# Designing a minibinder against a bacterial relaxase

The target is a bacterial relaxase, or possibly one domain of it. Its binding site consists of helical surfaces and an adjoining loop, with many positively charged side chains around a group of nonpolar ones.

Target sequence: MADSIIKLREQGINSITQLDDLIKKSADDRQDLLDKIKKFETEMKSLSQDMENINTINKYREIYKYHKKNPEDKQFAEEYYSELSVYKIAAKEILESYKKLPNTKEILSKLDKLQEKKNTLMQEYSLNKEQFYDLVQYRKNYENYYGKEVER

Starting binder, 81 residues: MSATERILEALFSIIADLFASGGVDEDDILDLFLLYLDYYDAVQDDGDDDDDGTDEAAALILAIIRALLRIYARRRRRRRR

A model of the two together, with the target as the first chain:
């Protein structure tokens, strides 16, 4: 208990108000890290969806092309109804994304880089979480050490 | 005339007709996108270092197809009302 007070004084923390300000800053910094991690996760999800759509387009493109050249072949259209439908959805999603049409290798490279950045932020988040718990424990010890009027 | 040049001429011809007609539907947009994909593959298969002109044409065509999609989406919303 006295060790916590000494450590706080060595850091220039001399009041419970200063300690409460640091706890608030630590909580705000943790929220900022979570927001950044969420932004990377959202971008990674979007890129994964783009890769799935590009793969669907490539897989069913020749089926769609045959159907457009041979609209009289109704048996083909019925047999491949699902494939034709998912091709159209994937193509529309790619067009609505307003992104350059990257190949899957480019997408995988971007996903790897985003994962690395996300891992770095997650390490910072873990360190901030430990700092937060330490500050909360110090606040508890500070309050007990100096005593305070306890309203019953 | 190269395969890429023929595809490019077809793309711009179809685009001009669609702007003139005012009758763009979803199938027209998907047909243009299919032809755009053929163009994109043909440019990559050339393998020569041409170049910023080809990339600029591909980017322009995709932007035009997206603009047509926005026009289609606006007309669809108006018809609901």
């Amino acid at each position: 208990m006295a060790d916590s007070i000494i450590k706080l004084r060595e850091q220039g923390i001399n009041s419970i108000t200063q300690l409460d300000d640091l706890i608030k800053k630590s909580a705000d910094d943790r929220q900022d890290l979570l927001d950044k991690i969420k932004k990377f996760e959202t971008e990674m999800k979007s890129l994964s969806q783009d890769m799935e759509n590009i793969n669907t387009i490539n897989k069913y493109r020749e089926i769609y092309k045959y159907h457009k050249k041979n609209p009289e072949d109704k048996q083909f259209a019925e047999e491949y109804y699902s494939e034709l439908s998912v091709y159209k959805i994937a193509a529309k999603e790619i067009l609505e994304s307003y992104k350059k049409l990257p190949n899957t290798k480019e997408i995988l490279s971007k996903l790897d880089k985003l994962q690395e950045k996300k891992n770095t932020l997650m390490q910072e988040y873990s360190l901030n979480k430990e700092q937060f718990y330490d500050l909360v424990q110090y606040r508890k010890n500070y309050e007990n050490y100096y005593g305070k009027e306890v309203e019953r | 005339m190269s395969a890429t040049e023929r595809i490019l001429e077809a793309l711009f011809s179809i685009i001009a007709d669609l702007f003139a007609s005012g009758g763009v539907d979803e199938d027209d947009i998907l047909d243009l996108f299919l032809l755009y994909l053929d163009y994109y593959d043909a440019v990559q298969d050339d393998g020569d270092d041409d170049d910023d002109g080809t990339d600029e044409a591909a980017a322009l065509i995709l932007a035009i197809i997206r603009a047509l999609l926005r026009i289609y989406a606006r007309r669809r919303r108006r018809r609901r009302r």

On the target, the helical part of the site includes I57, R61, Y64, K65, K68 and a stretch from Y87 to E96, and the loop runs from Y98 to L101. Each step mutates the working design, the best binder found so far. All structures and outcomes here are computed, with each effect judged by comparing modelled interfaces, and none is measured.

## Step 1: D31W

Binder D31, in helix 2, forms a salt bridge with target K68. With tryptophan in its place, the design is predicted to bind more weakly.

W31 lies against target K65, K68 and K69, and binder F33 loses touch with target I57. The ring can cover the hydrocarbon portions of lysines, but that probably does not repay the loss of a complementary charge. D31 stays.

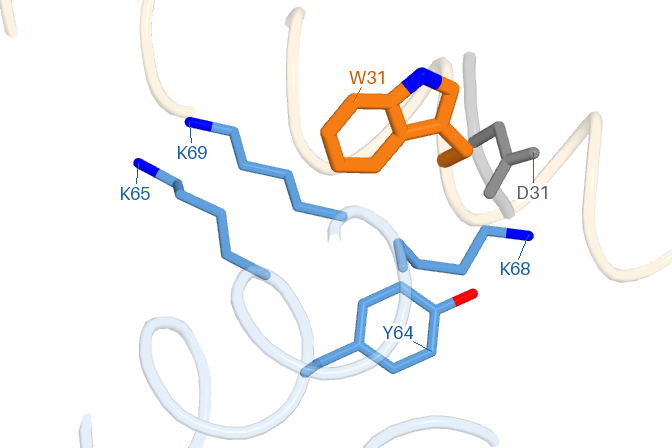
D31W beside target Y64, K65, K68 and K69, with the old side chain in gray, the new one in orange and target residues in blue. Throughout, dashed lines are the polar contacts of just the one model drawn; a bond that most other predictions lack is treated as absent in the text.

## Step 2: F33H, L37I and R66K

In binder helix 2, F33 rests against target I57, A91, I94 and L95, while L37 contacts R61 and shares a backbone hydrogen bond with it. In helix 3, R66 hydrogen-bonds to the target backbone at I94, L95 and K99. After all three mutations, predicted affinity is about the same.

H33 keeps only A91 and L95, I37 touches R61 without the hydrogen bond, and K66 has no lasting partner. The binder also shifts, bringing its F12 against target L95 and Y98 and its A16 against Y98. These new contacts may offset the losses. The working design is unchanged.

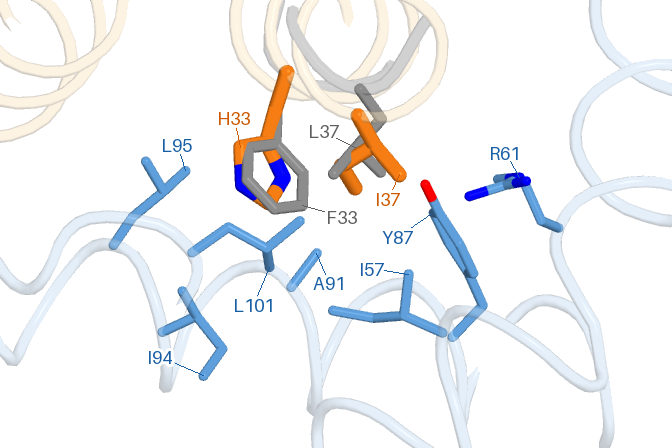
F33H and L37I with target I57, R61, Y87, A91, I94, L95 and L101.

## Step 3: L69Y

Binder L69, in helix 3, touches target L95 and E96. Tyrosine here is predicted to bind more tightly.

Y69 keeps both neighbors, reaches target K92 and forms a hydrogen bond with E96. Its nonpolar ring and polar tip seem well suited to a place where a leucine borders charged residues. L69Y enters the working design.

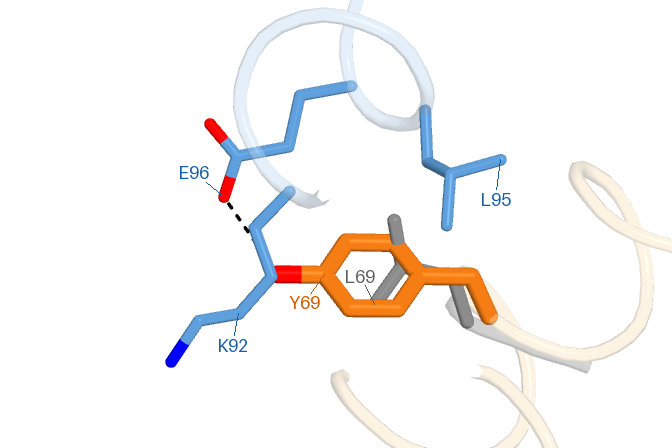
L69Y with target K92, L95 and E96.

## Step 4: D49E, G53E and Y69L

Binder D49, in a loop, and G53, in helix 3, have no regular contact with the target. Y69 touches target K92, L95 and E96. When the three are changed together, predicted affinity falls.

Neither glutamate finds a partner, and L69 gives up the contact with K92 and the hydrogen bond to E96. Undoing the previous gain is the likeliest cause, although the glutamates are not tested separately. None of these mutations is kept.

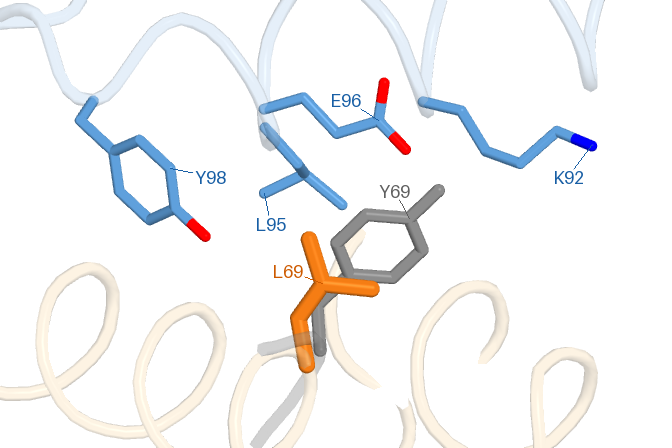
Y69L with target K92, L95, E96 and Y98.

## Step 5: F19R, L34S and A59N

Of these binder residues, only L34 in helix 2 consistently touches the target, at Y64 and K65. F19 is in helix 1 and A59 in helix 3. The triple mutant is predicted to bind better.

R19 lies along target K92 and L95, the smaller S34 retains only Y64, and N59 remains free. The binder settles into a different position, in which its E9 forms a salt bridge with target K100 and its F12 reaches I94, while its I65 leaves L95. Closer engagement of helix 1 plausibly explains the gain, but no single mutation can be credited. All three join the working design.

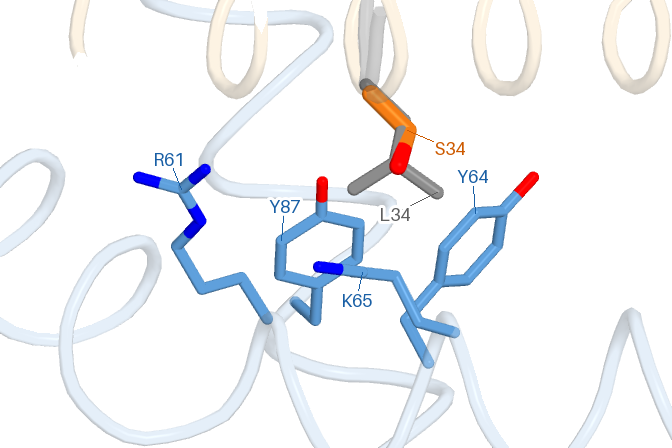
L34S with target R61, Y64, K65 and Y87.

## Step 6: Y69L

In the repositioned binder, Y69 no longer has a consistent partner on the target. Restoring leucine leaves predicted affinity essentially unchanged.

L69 is also out of contact. Compared with step 3, this suggests that the tyrosine helps only while the binder holds it against the target, so a mutation's value can change as a design develops. The working design retains Y69.

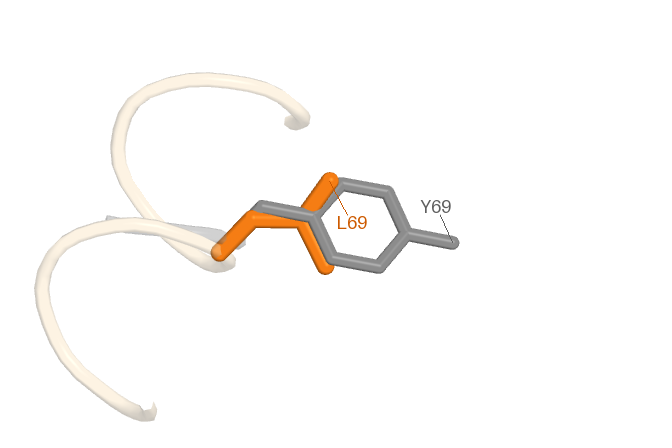
Y69L, with no target residue near enough to draw.

## Step 7: S2T, D50Q and Y69L

Binder S2 and D50 lie in loops and, like Y69, do not engage the target. This variant is predicted to bind about as well as the working design.

The replacements make no lasting contacts either, which fits the lack of effect. They are not carried forward.

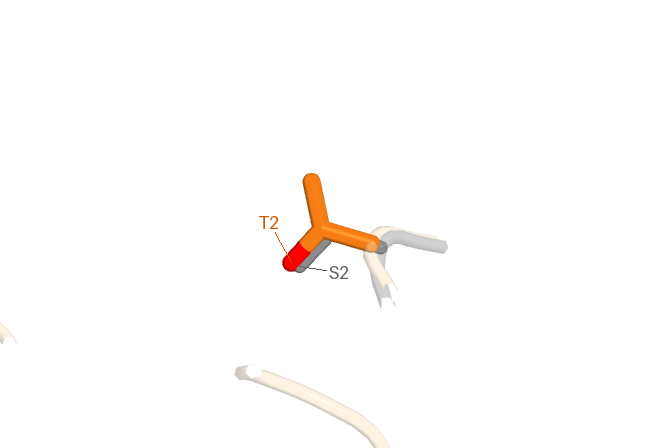
S2T, with no target residue within drawing range.

## Step 8: L30Y

Binder L30, in helix 2, nestles among target Y64, K88 and K92. Predicted affinity holds roughly level with tyrosine.

Y30 keeps these neighbors and adds A91. Elsewhere, salt bridges appear between binder R19 and target E96 and between binder D27 and target K88, while binder E26 loses K92. The position appears to have room for a ring, but added contacts do not guarantee a gain. L30 remains.

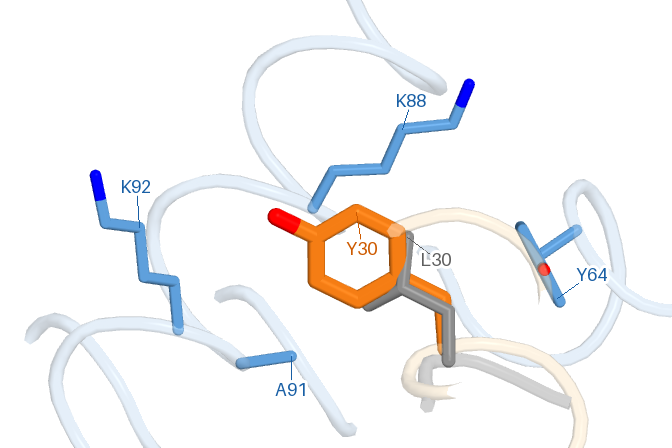
L30Y with target Y64, K88, A91 and K92.

## Step 9: F12E

Binder F12, in helix 1, sits against target I94 and L95 and the loop residues Y98, K99, K100 and L101. With glutamate, predicted affinity falls sharply.

E12 touches only K100. Binder E9 loses its salt bridge to that lysine, and binder I15 leaves target L95. Despite the nearby positive charges, this spot probably needs a nonpolar surface to cover its hydrophobic residues. F12 is retained.

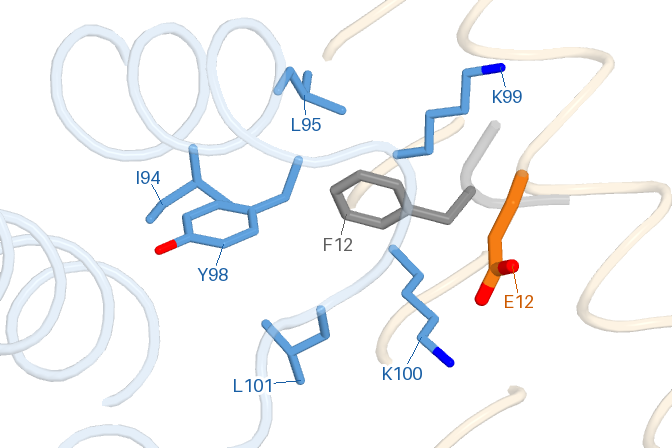
F12E with target I94, L95, Y98, K99, K100 and L101.

## Step 10: A73Q

Binder A73, in helix 3, makes no sustained contact with the target. Glutamine brings no appreciable change in predicted affinity.

Q73 finds no partner despite its greater length, and both residues are generally comfortable in helices. The working design keeps alanine.

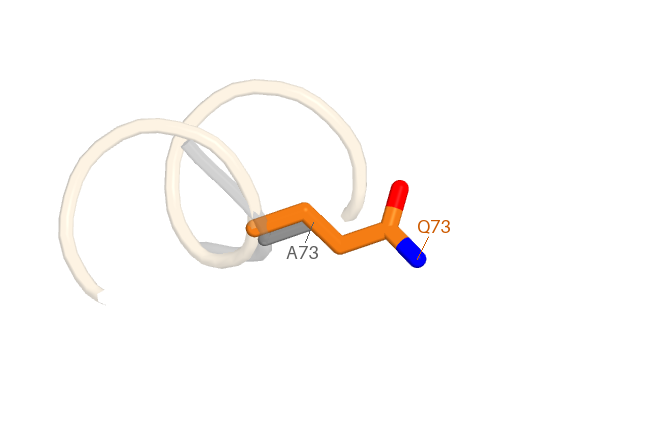
A73Q, with no target residue close enough to show.

## Step 11: Y36P

Binder Y36, within helix 2, leans on target L101. The proline variant is predicted to bind far more weakly.

The model no longer places the binder reliably, so new contacts cannot be described. Proline lacks the backbone NH needed for helical hydrogen bonding and probably distorts a helix that carries much of the interface. The result therefore says little about the L101 contact alone. Y36 stays.

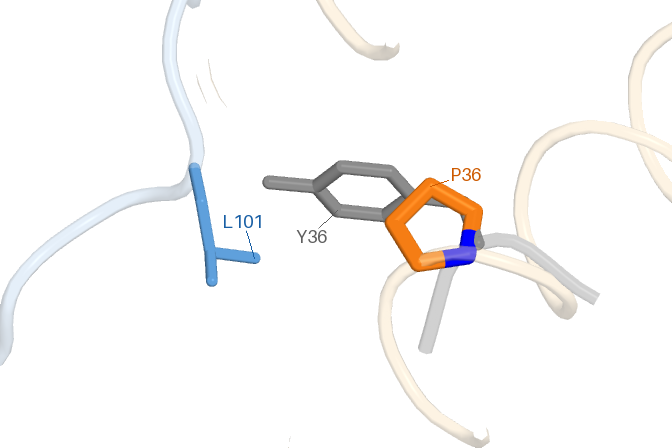
Y36P with target L101.

## Step 12: R19H

Binder R19, in helix 1, runs alongside target K92 and L95. Histidine gives much the same predicted affinity.

H19 keeps K92 and exchanges L95 for E96, with which it forms a hydrogen bond, while binder L30 loses K92. The gains and losses may balance, and arginine does not seem uniquely suited here. The working design continues with R19.

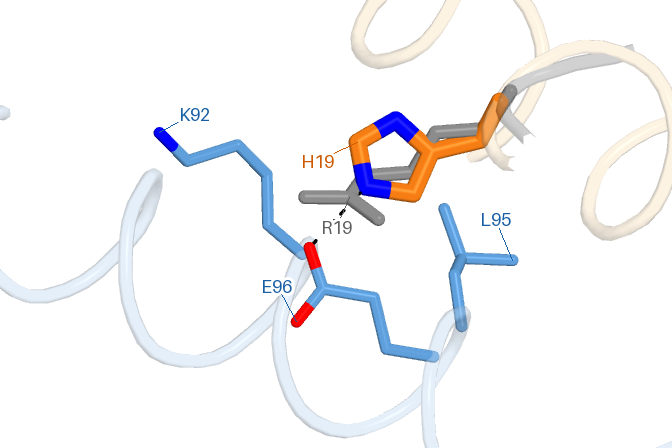
R19H with target K92, L95 and E96.

## Step 13: L30D, L37E and D38Y

All three positions are in binder helix 2. L30 contacts target Y64, K88 and K92; L37 contacts R61 and L101, with a backbone hydrogen bond to R61; and D38 forms salt bridges with R61 and K65. Predicted affinity is much lower for the combined mutant.

No dependable bound arrangement emerges. Two nonpolar contact residues become charged and a paired charge is removed, so the helix probably stops matching the target's pattern. The damage cannot be divided among the mutations, and all are discarded.

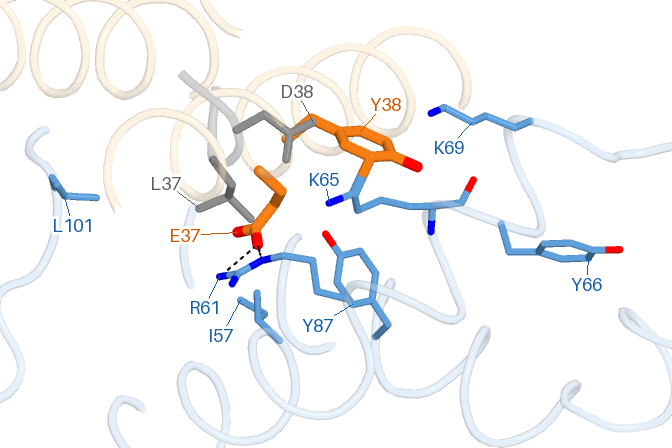
L37E and D38Y with target I57, R61, K65, Y66, K69, Y87 and L101.

## Step 14: E26D

Binder E26, in helix 2, touches target K92. Shortening it to aspartate makes little difference to predicted affinity.

D26 forms a salt bridge with K92, and binder R19 forms one with target E96, but binder L30 loses K92. Salt bridges exposed to water often contribute little, which may explain the even result. E26 is kept.

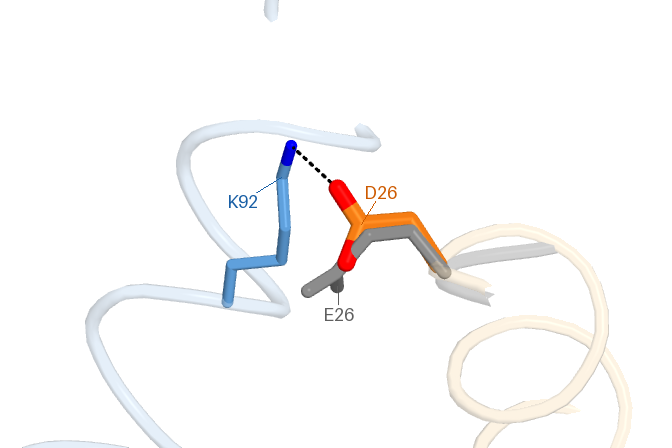
E26D with target K92.

## Step 15: F12L

Binder F12 spans target I94, L95 and the loop from Y98 to L101. With leucine, the design is predicted to bind worse.

L12 reaches only Y98 and L101. Binder F33 picks up target I94, but binder L37 loses L101. The decline is milder than with glutamate, suggesting that nonpolar character helps and that the broad ring adds coverage leucine cannot supply. Phenylalanine stays.

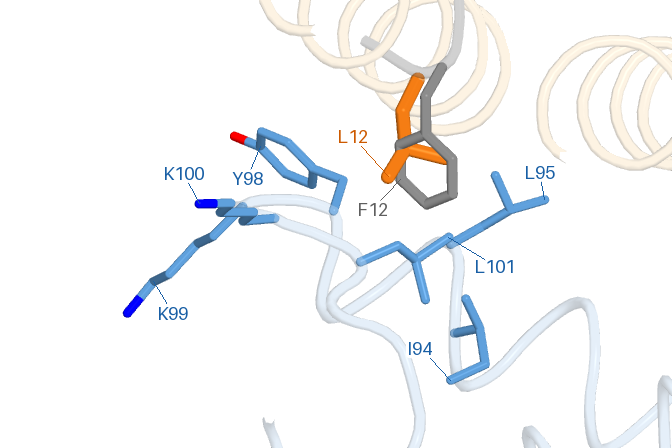
F12L with target I94, L95, Y98, K99, K100 and L101.

## Step 16: F12Q, I15F and E26N

In binder helix 1, F12 covers target I94, L95 and the neighboring loop, and I15 touches L95. In helix 2, E26 touches target K92. Together, the mutations are predicted to make the design bind much more weakly.

Q12 contacts K99, K100 and L101 and hydrogen-bonds to the backbone of the latter two, but leaves I94, L95 and Y98. F15 still touches L95, while N26 has no stable partner. Binder E9 also loses its salt bridge to target K100. Removing the ring at position 12 is a likely contributor, given steps 9 and 15, though the other mutations may share responsibility. The working design is unchanged.

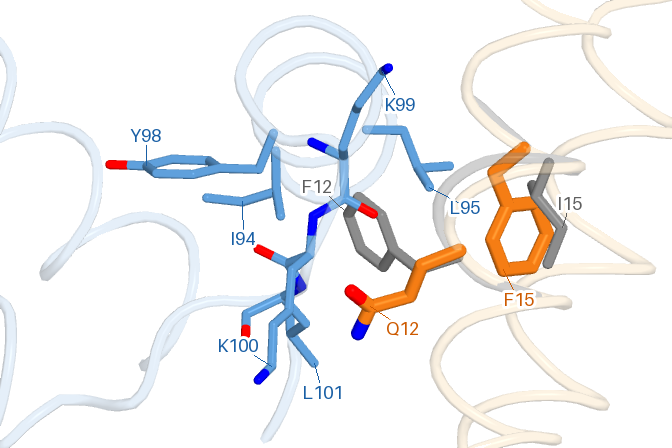
F12Q and I15F with target I94, L95, Y98, K99, K100 and L101.

## The final design

The best design is the one from step 5, carrying F19R, L34S, A59N and L69Y. It is predicted to bind far more tightly than the starting binder, and its interface is modelled with confidence.

Final sequence: MSATERILEALFSIIADLRASGGVDEDDILDLFSLYLDYYDAVQDDGDDDDDGTDEAANLILAIIRALYRIYARRRRRRRR

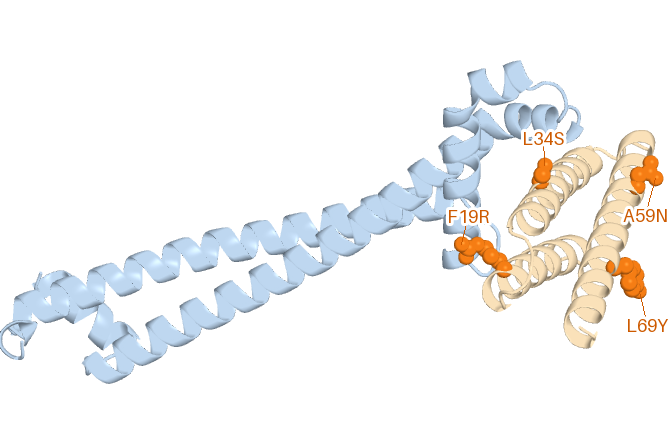
The final complex, with the target in pale blue, the binder in pale orange and side chains that differ from the start as orange spheres.

## What this target wants from a binder

The predictions favor nonpolar coverage of target I94, L95, Y98 and L101. The clearest preference is at binder position 12, where phenylalanine outperforms both leucine and glutamate. Binder I15, A16, F33, Y36, L37 and Y40 surround this contact, and position 30 accepts leucine or tyrosine against target Y64, K88 and K92.

Around these contacts, the modelled interface pairs acidic binder residues with basic target residues: E9 with K100, D17 with K99, D31 with K68, D38 with R61 and K65, and D41 with R61. Of these acids, only D31 is mutated alone, and the result favors keeping it. Binder position 19 tolerates arginine or histidine, and position 26 either acid. Tyrosine at 69 appears useful only when it reaches the target.

The predictions argue against a smaller or polar residue at binder position 12, proline within helix 2, and trading that helix's nonpolar contacts and salt bridges away together. They favor acids placed where they can pair with the target's positive charges while leaving its hydrophobic patch covered.